# Substitutions in a minibinder against an aminotransferase-fold enzyme

The target is an aminotransferase class I/II-fold pyridoxal phosphate-dependent enzyme.

Target sequence: MNSRILLSSPHMGGTEEKYVAKAFKDNWIAPLGENVDKFEESITKYTGSKGGASALSSGTAAIHLALRLLNVGKNDIVFAPSFTFIATVNPILYQGAVPVFIDSEPNTWNMSPVALESALEEAERNNQLPKAIIVVNLYGQMADYERILAIANQFNVPVIEDAAESLGSTYKGISSGLFGTIGIYSFNGNKIITTSGGGALVSSDKKYVEHSRFLATQARDQAPYYQHSEIGYNYRLSNISAGIGRGQMEVLNDRVAKRREIFNRYKEAFSGIDRIEMMPEVDGMVPNRWLSTLTINDYNSIDQVVNVINKLNEKNIETRALWKPLHLQPVFQGVKMYYHDNNLSVSEKLFNSGLCLPSGSNMTDSEQEFVIDEFKKIFK

Starting binder sequence: DVSEEEIAEIAAELEANGFTVIQPAKSDDPKSVWMLVRKGNDLPRFFKLSRASAREIIRQLREARQ

The predicted pose of the binder on its target:
């Protein structure tokens, strides 16, 4: 057994230090400068965002600004998936709004169009339509935007696309992040590419991108003195972090290709084990496979998953449970939940049976073979 | 197959009529393309488009909003 195999560690491409050094040389040690501008341009070119991109301090900051831009405020309702990381919904609470959770579907693990439609129909009957719907592309898998957008548009409710985990994924050739009124990305340390900490906001409507920058710089009015007509935030990305981002964008396609290769190796290796299923493949979707995920079909308890995690940890292999559904979180007791199947939760079944395997683009083939061999030993 | 020039012509007709083409994509049907579009401040719509005229496509989008 060798050194620890991490789940998803940062993977530098080699040019990041050059862009950081230029910021020092030019003395642009601030949340503005050439690196910020060029990083925004690279995101715009890569994704095809017609309104451009706004580089922000985190994915959480990007979601927070997206809600602010859609006028979500106190007591407004926001629909969000239950099967996601808590950062997706924390900004709903920052705004004083009320989350309502929507279950997953089996086909994508993402928001169920059936559950969404039921929730919107009930909300309309009760005159309680949400102000926004947050849709997540979990582990890099695209949600079913053909159905989700059709349903949301019937009720005239905007979608925020939380693409924190899906940069580089496509659905029918269209880049992740472009399907909602506003899209967001994350560049935290474990993402497919990283800026050490960072995020971005994109939209086909440039007013959202421009206003996000305004809000992210304390909402400073255009005046010869500091004047403020709105409350803003200190949410712009550092020029240092943006320098890392410029280098990271240069290798993004290579990182997507490697993560997809890693997923396919797991899929092939486990194809003879009926109780193991990798995250589904869906026609027309090309997920970045940020984390390779699977379910153990006869598992029905998180304790069984934790046992596997512990056994692999004894071999210096880092794995993780899938996200604990938000409707099961102690902090969200009492939050309304809509289910895919007659009160049976797809997200709970996934949580009680699935895990993430090491997926970093800097994992070697021999390291992955070791993970495969040790995983197979558990299921003899 | 739907060519890149044909996609650009459909997009230009839509944009000349007040739509923003967020991103057209190549379809698995060689005679159509998936498009993500919006009109003004309306919400984005994602649907499959044929090589039908821009006026028929615009009519369909308008009807879908009702």
């Amino acid at each position: 057994m060798n050194s620890r195999i991490l789940l998803s560690s940062p993977h530098m491409g080699g040019t990041e230090e050059k862009y950081v050094a230029k910021a020092f040389k030019d003395n642009w040690i601030a949340p503005l400068g050439e690196n910020v501008d060029k990083f925004e341009e690279s995101i715009t070119k890569y994704t095809g965002s017609k309104g451009g991109a706004s580089a922000l301090s985190s994915g959480t900051a990007a979601i927070h600004l997206a809600l602010r831009l859609l006028n979500v405020g106190k007591n407004d309702i926001v629909f969000a998936p239950s099967f996601t990381f808590i950062a997706t919904v924390n900004p709903i609470l920052y705004q004083g709004a009320v989350p309502v959770f929507i279950d997953s579907e089996p086909n994508t693990w993402n928001m169920s169009p059936v559950a969404l439609e039921s929730a919107l129909e009930e909300a309309e009957r009760n005159n309680q339509l949400p102000k926004a719907i947050i849709v997540v592309n979990l582990y890099g898998q695209m949600a079913d935007y053909e159905r989700i957008l059709a349903i949301a548009n019937q009720f005239n409710v905007p979608v925020i696309e939380d693409a924190a985990e899906s940069l580089g994924s496509t659905y029918k050739g269209i880049s992740s992040g472009l399907f909602g009124t506003i899209g967001i990305y994350s560049f935290n340390g474990n993402k497919i590419i990283t800026t050490s900490g960072g995020g971005a906001l994109v939209s086909s409507d440039k007013k959202y991108v421009e206003h996000s920058r305004f809000l992210a710089t304390q909402a400073r009015d255009q005046a010869p003195y500091y004047q403020h007509s709105e409350i803003g935030y200190n949410y712009r990305l550092s020029n240092i972090s943006a320098g890392i981002g410029r280098g990271q964008m240069e290798v993004l396609n290579d990182r997507v290709a490697k993560r997809r290769e890693i997923f396919n190796r797991y899929k092939e290796a486990f194809s003879g084990i009926d109780r193991i299923e990798m995250m589904p493949e869906v026609d027309g979707m090309v997920p970045n496979r940020w984390l390779s995920t699977l379910t153990i079909n006869d598992y029905n308890s998180i304790d069984q998953v934790v046992n596997v995690i512990n056994k692999l940890n004894e071999k210096n292999i880092e794995t993780r449970a899938l996200w604990k559904p938000l409707h099961l979180q102690p902090v969200f007791q009492g939050v309304k939940m809509y289910y895919h199947d007659n009160n049976l939760s797809v997200s709970e079944k996934l949580f009680n049976s699935g895990l993430c395997l090491p997926s970093g683009s800097n994992m070697t083939d021999s390291e992955q073979e070791f993970v495969i061999d040790e995983f197979k030993k558990i299921f003899k | 197959d739907v060519s890149e020039e044909e996609i650009a012509e459909i997009a230009a007709e839509l944009e000349a009529n007040g739509f923003t083409v967020i991103q057209p994509a190549k379809s698995d049907d060689p005679k159509s393309v998936w498009m993500l579009v919006r009109k003004g401040n309306d919400l984005p719509r994602f649907f499959k488009l044929s090589r039908a005229s821009a006026r028929e496509i615009i009519r369909q989008l308008r009807e879908a909003r009702q």

All structures and binding outcomes described here are computed predictions, not experimental measurements.

1. I22L alters the first strand of the starting design, which has no reliable placement on the target and so no assignable contacts. The variant scores below the start and is dropped. It also fails to dock convincingly, leaving the difference unexplained.

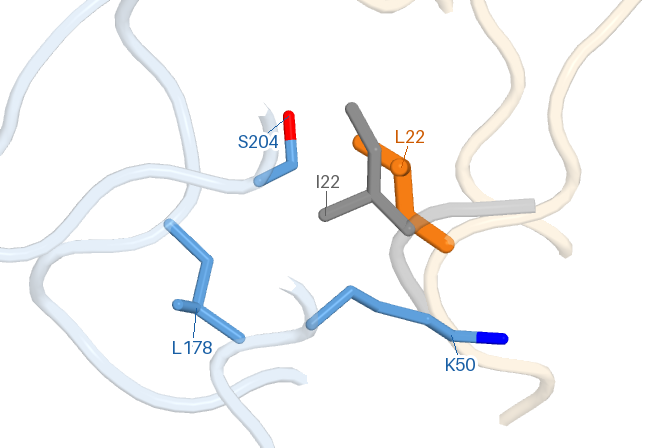
I22L, with the old side chain in gray, the new one in orange, and target residues K50, L178 and S204 in blue. Only one of the repeated predictions is pictured each time, with dashes for its possible hydrogen bonds; the text follows the consensus of the predictions, so the two can differ.

2. R45Q replaces a third-strand arginine whose contacts are likewise undefined. Predicted affinity rises, and this variant becomes the working design. The binder now adopts a defined position, with Q45 grazing target N153. So slight a contact suggests that removing the arginine's charge or length matters more than anything the glutamine adds.

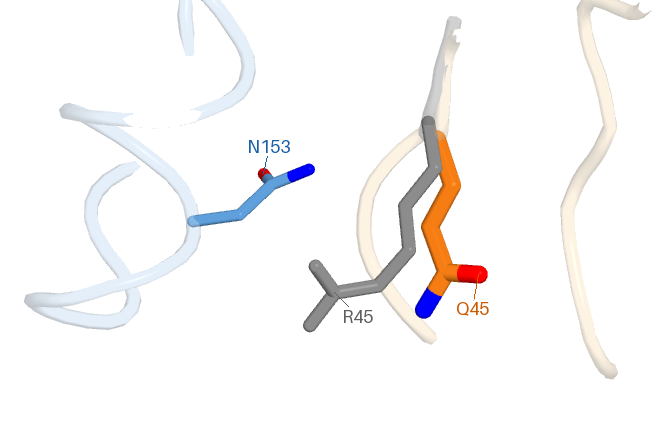
R45Q beside target N153.

3. L43W enlarges a loop residue that rests against target N153, N156, V157 and P158. The variant is predicted to bind far more weakly, and L43 stays. The binder no longer has a credible placement, probably because the indole cannot fit where leucine sits.

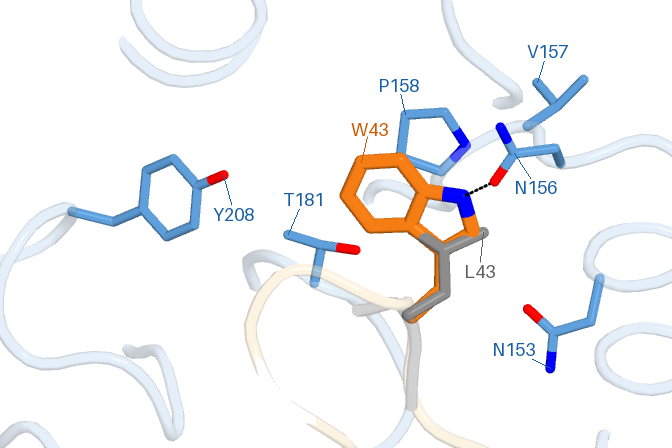
L43W with target N153, N156, V157, P158, T181 and Y208.

4. V33A and F46L are made together. V33, on the second strand, has no consistent target contact, while F46, on the third, lies against target E146, Y171, K172, I174 and F179. The pair is predicted to boost binding and is carried forward. A33 remains off the interface, and L46 keeps only target E146 and Y171. Leucine may fit this patch more comfortably, but neither substitution can be credited alone.

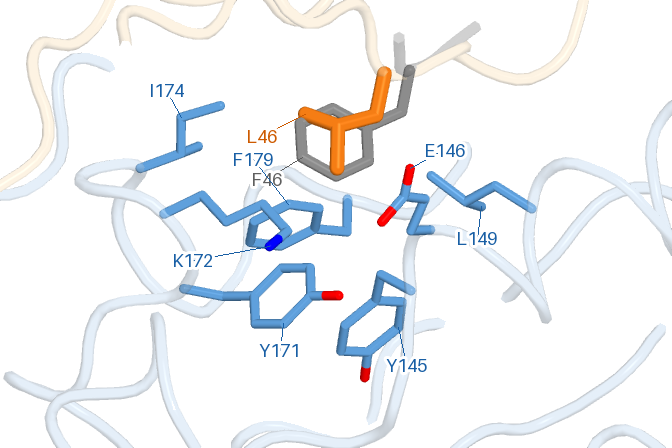
F46L among target residues including E146, Y171, K172, I174 and F179.

5. V21Y changes a first-strand residue whose backbone hydrogen-bonds to target K50. Predicted affinity falls sharply, so valine is retained. Y21 only brushes the lysine, and both the hydrogen bond and a salt bridge from binder E15 to target K50 disappear. The bulky ring plausibly displaces the lysine from both partners.

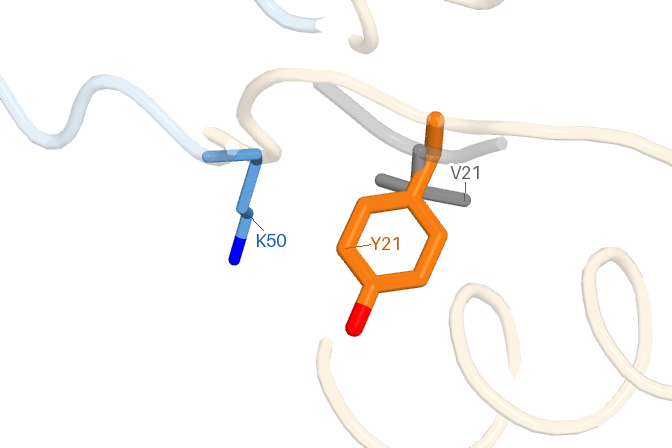
V21Y next to target K50.

6. Q45M exchanges the glutamine that now leans on target N153. Predicted binding is essentially unchanged, and the working design keeps Q45. Methionine makes the same contact, suggesting that the amide is dispensable. Elsewhere, binder R38 loses touch with target D205.

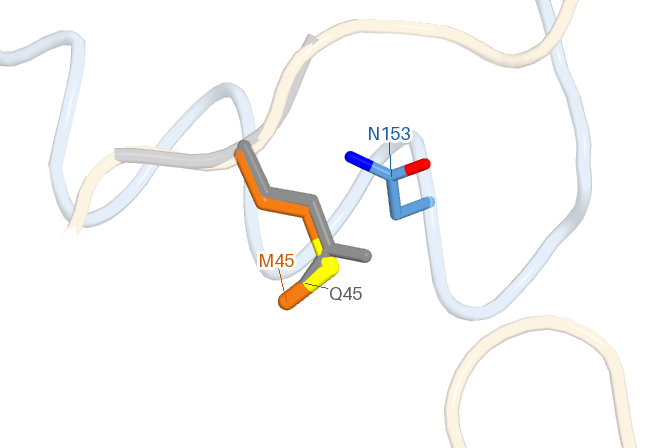
Q45M alongside target N153.

7. A25L and L46M are combined. A25, on the first strand, skims target K172 and I174, and L46 contacts target E146 and Y171. The variant scores about level with the working design and is not adopted. L25 forms a main-chain hydrogen bond with target G173, and M46 additionally reaches target Y145, L149, K172 and F179. These and other gains may be offset by binder R38 leaving target S204 and D205.

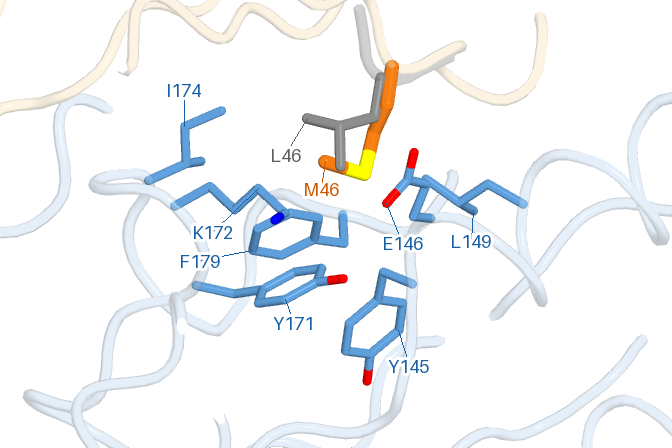
L46M amid target residues including Y145, E146, L149, Y171, K172 and F179.

8. I22S puts a small polar residue in place of an isoleucine now lying against target L178 and S204. The substitution is expected to hurt binding and is discarded. S22 makes only glancing contact with target K50, and binder R38 parts from target S204 and D205. Isoleucine's branched, nonpolar shape may help seat this edge of the sheet.

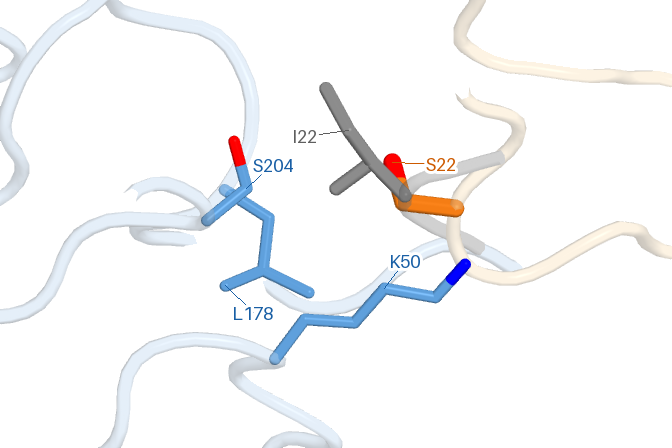
I22S with target K50, L178 and S204.

9. R38Y replaces a second-strand arginine that hydrogen-bonds to the backbone and side chain of target S204 and contacts target D205. The variant scores below the working design, so R38 stays. Y38 still touches target S204 but bonds to the backbone of target L178 instead, while binder E15 and V21 lose their links to target K50. The ring appears to shift the binder into a less favorable position.

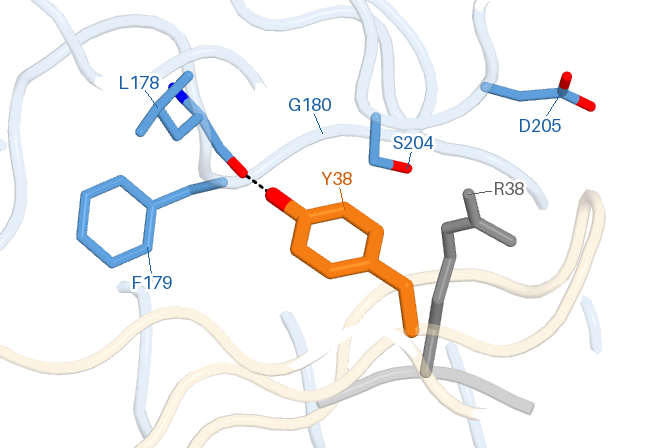
R38Y near target L178, F179, G180, S204 and D205.

10. D42G removes the side chain of a loop aspartate that has no persistent contact with the target. The variant is predicted to bind much more tightly and becomes the working design. G42 makes no lasting contact either, but its neighbors shift: L43 trades target L149, A152 and V159 for N156 and V157, and binder P44 gains target F179. Glycine's backbone freedom may let the loop settle better, although losing the negative charge could also contribute.

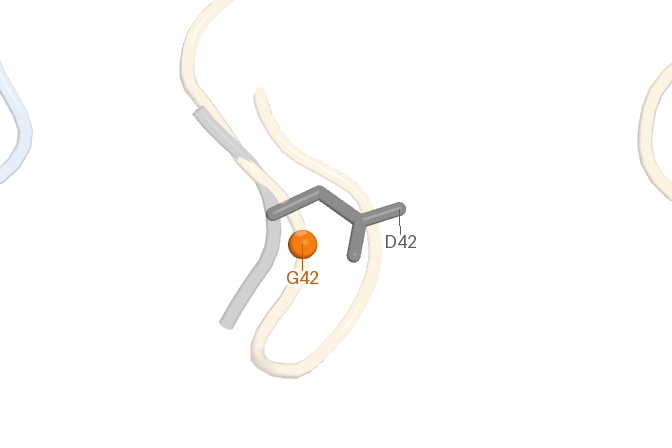
D42G, with no target residue near enough to be drawn.

11. Q23K alters a first-strand glutamine that hydrogen-bonds to the backbone of target T47 and S175 and rests on target I174 and L178. The change is predicted to diminish binding and is not kept. Lysine preserves the packing but neither hydrogen bond, probably because it cannot both donate and accept as an amide does.

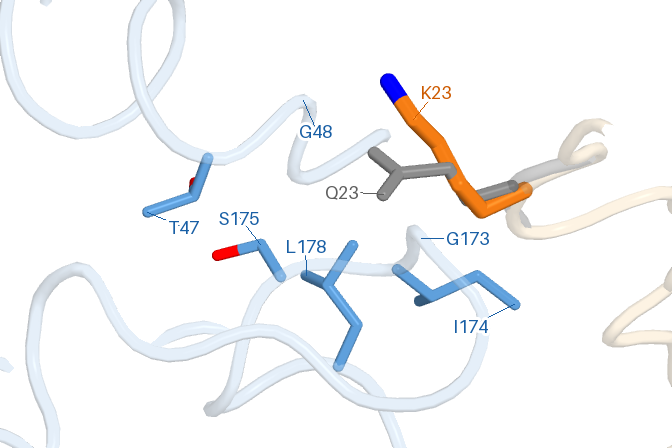
Q23K with target residues including T47, I174, S175 and L178.

12. W34Y shrinks a second-strand aromatic residue that lies against target E146 and K172. Predicted affinity falls, and tryptophan remains. Y34 holds only target K172, and binder Q45 slips off target N153. The larger indole seems necessary to span both of its partners.

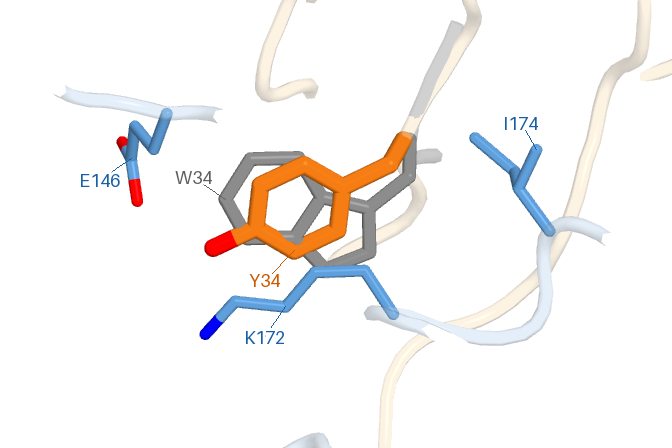
W34Y beside target E146, K172 and I174.

13. R38K and Q45E together change the arginine at target S204 and D205 and the glutamine at target N153. The variant scores far below the working design and is set aside. K38 bonds to the side chain of target S204 but loses its backbone and D205, while binder E45 scarcely reaches target N153. Loss of the guanidinium, the added negative charge, or both could be responsible.

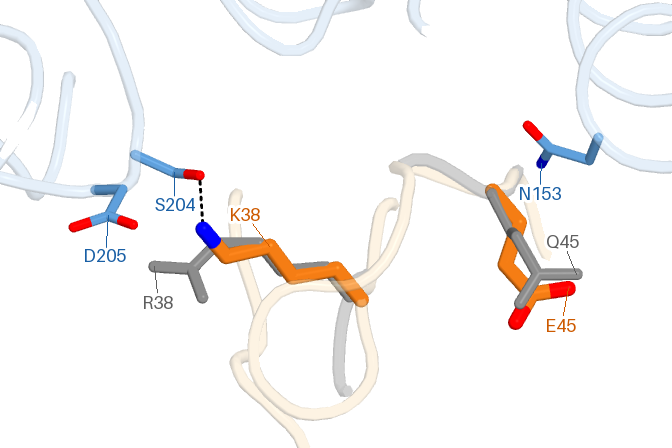
R38K and Q45E with target N153, S204 and D205.

14. R38L places a nonpolar side chain where arginine engages target S204 and D205. It is expected to hurt binding severely, and the working design stands. L38 hardly touches target S204, and binder Q23 loses its hydrogen bonds to target T47 and S175. Unlike arginine or tyrosine, leucine offers no side-chain hydrogen bond, which may explain the size of the loss.

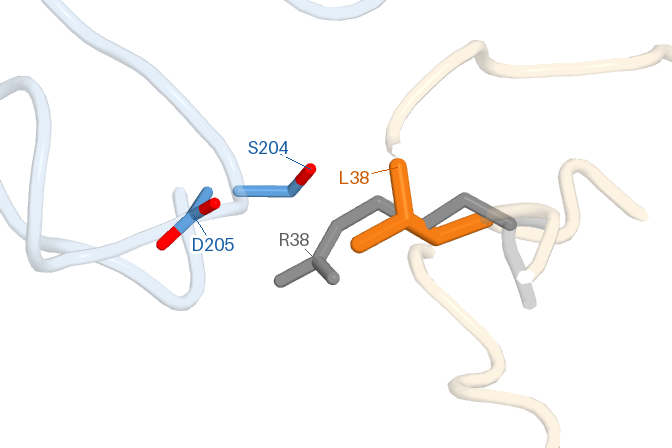
R38L near target S204 and D205.

15. Q45N shortens by one methylene the residue resting on target N153. Predicted affinity falls steeply, so Q45 is kept. N45 hydrogen-bonds to target N153, and binder L46 gains target Y145 and F179, so the contacts do not account for the result. Since methionine is tolerated here, side-chain length may matter more than hydrogen bonding.

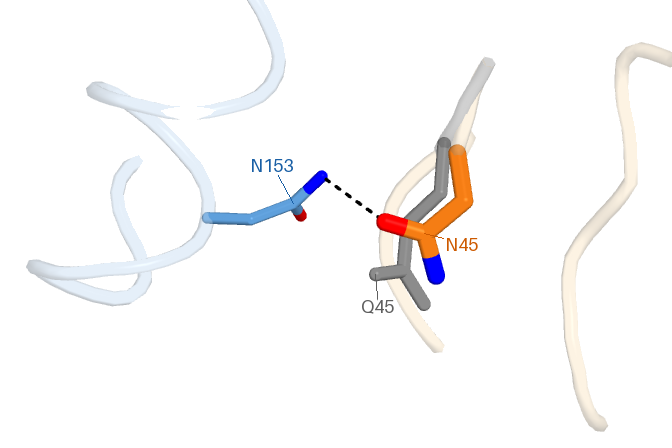
Q45N next to target N153.

The best design is variant 10, which carries V33A, D42G, R45Q and F46L. It has a confidently modelled interface and is predicted to bind far more tightly than the start.

Final binder sequence: DVSEEEIAEIAAELEANGFTVIQPAKSDDPKSAWMLVRKGNGLPQLFKLSRASAREIIRQLREARQ

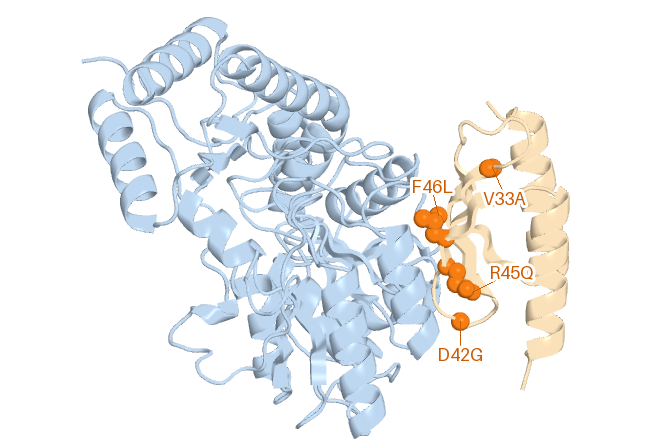
The whole final complex, with the target in pale blue, the binder in pale orange and the side chains that differ from the start as orange spheres.

The predictions favor a binder whose sheet combines polar anchors with well-fitted packing. The anchors are glutamine at 23 for the backbone of target T47 and S175, arginine at 38 for target S204, and binder E15 and the V21 backbone for target K50. For packing, they favor isoleucine at 22 and tryptophan at 34, with leucine at 46 against target E146 and Y171. Binder L36 and P44, neither of them varied, cover the surface around target F179. The binder's loop scores best with glycine at 42 and leucine at 43, and position 45 prefers an uncharged side chain about as long as glutamine or methionine. The predictions disfavor bulky aromatics at 21 and 43, leucine or serine at 22, a smaller ring at 34, arginine or asparagine at 45, and replacement of Q23 or R38.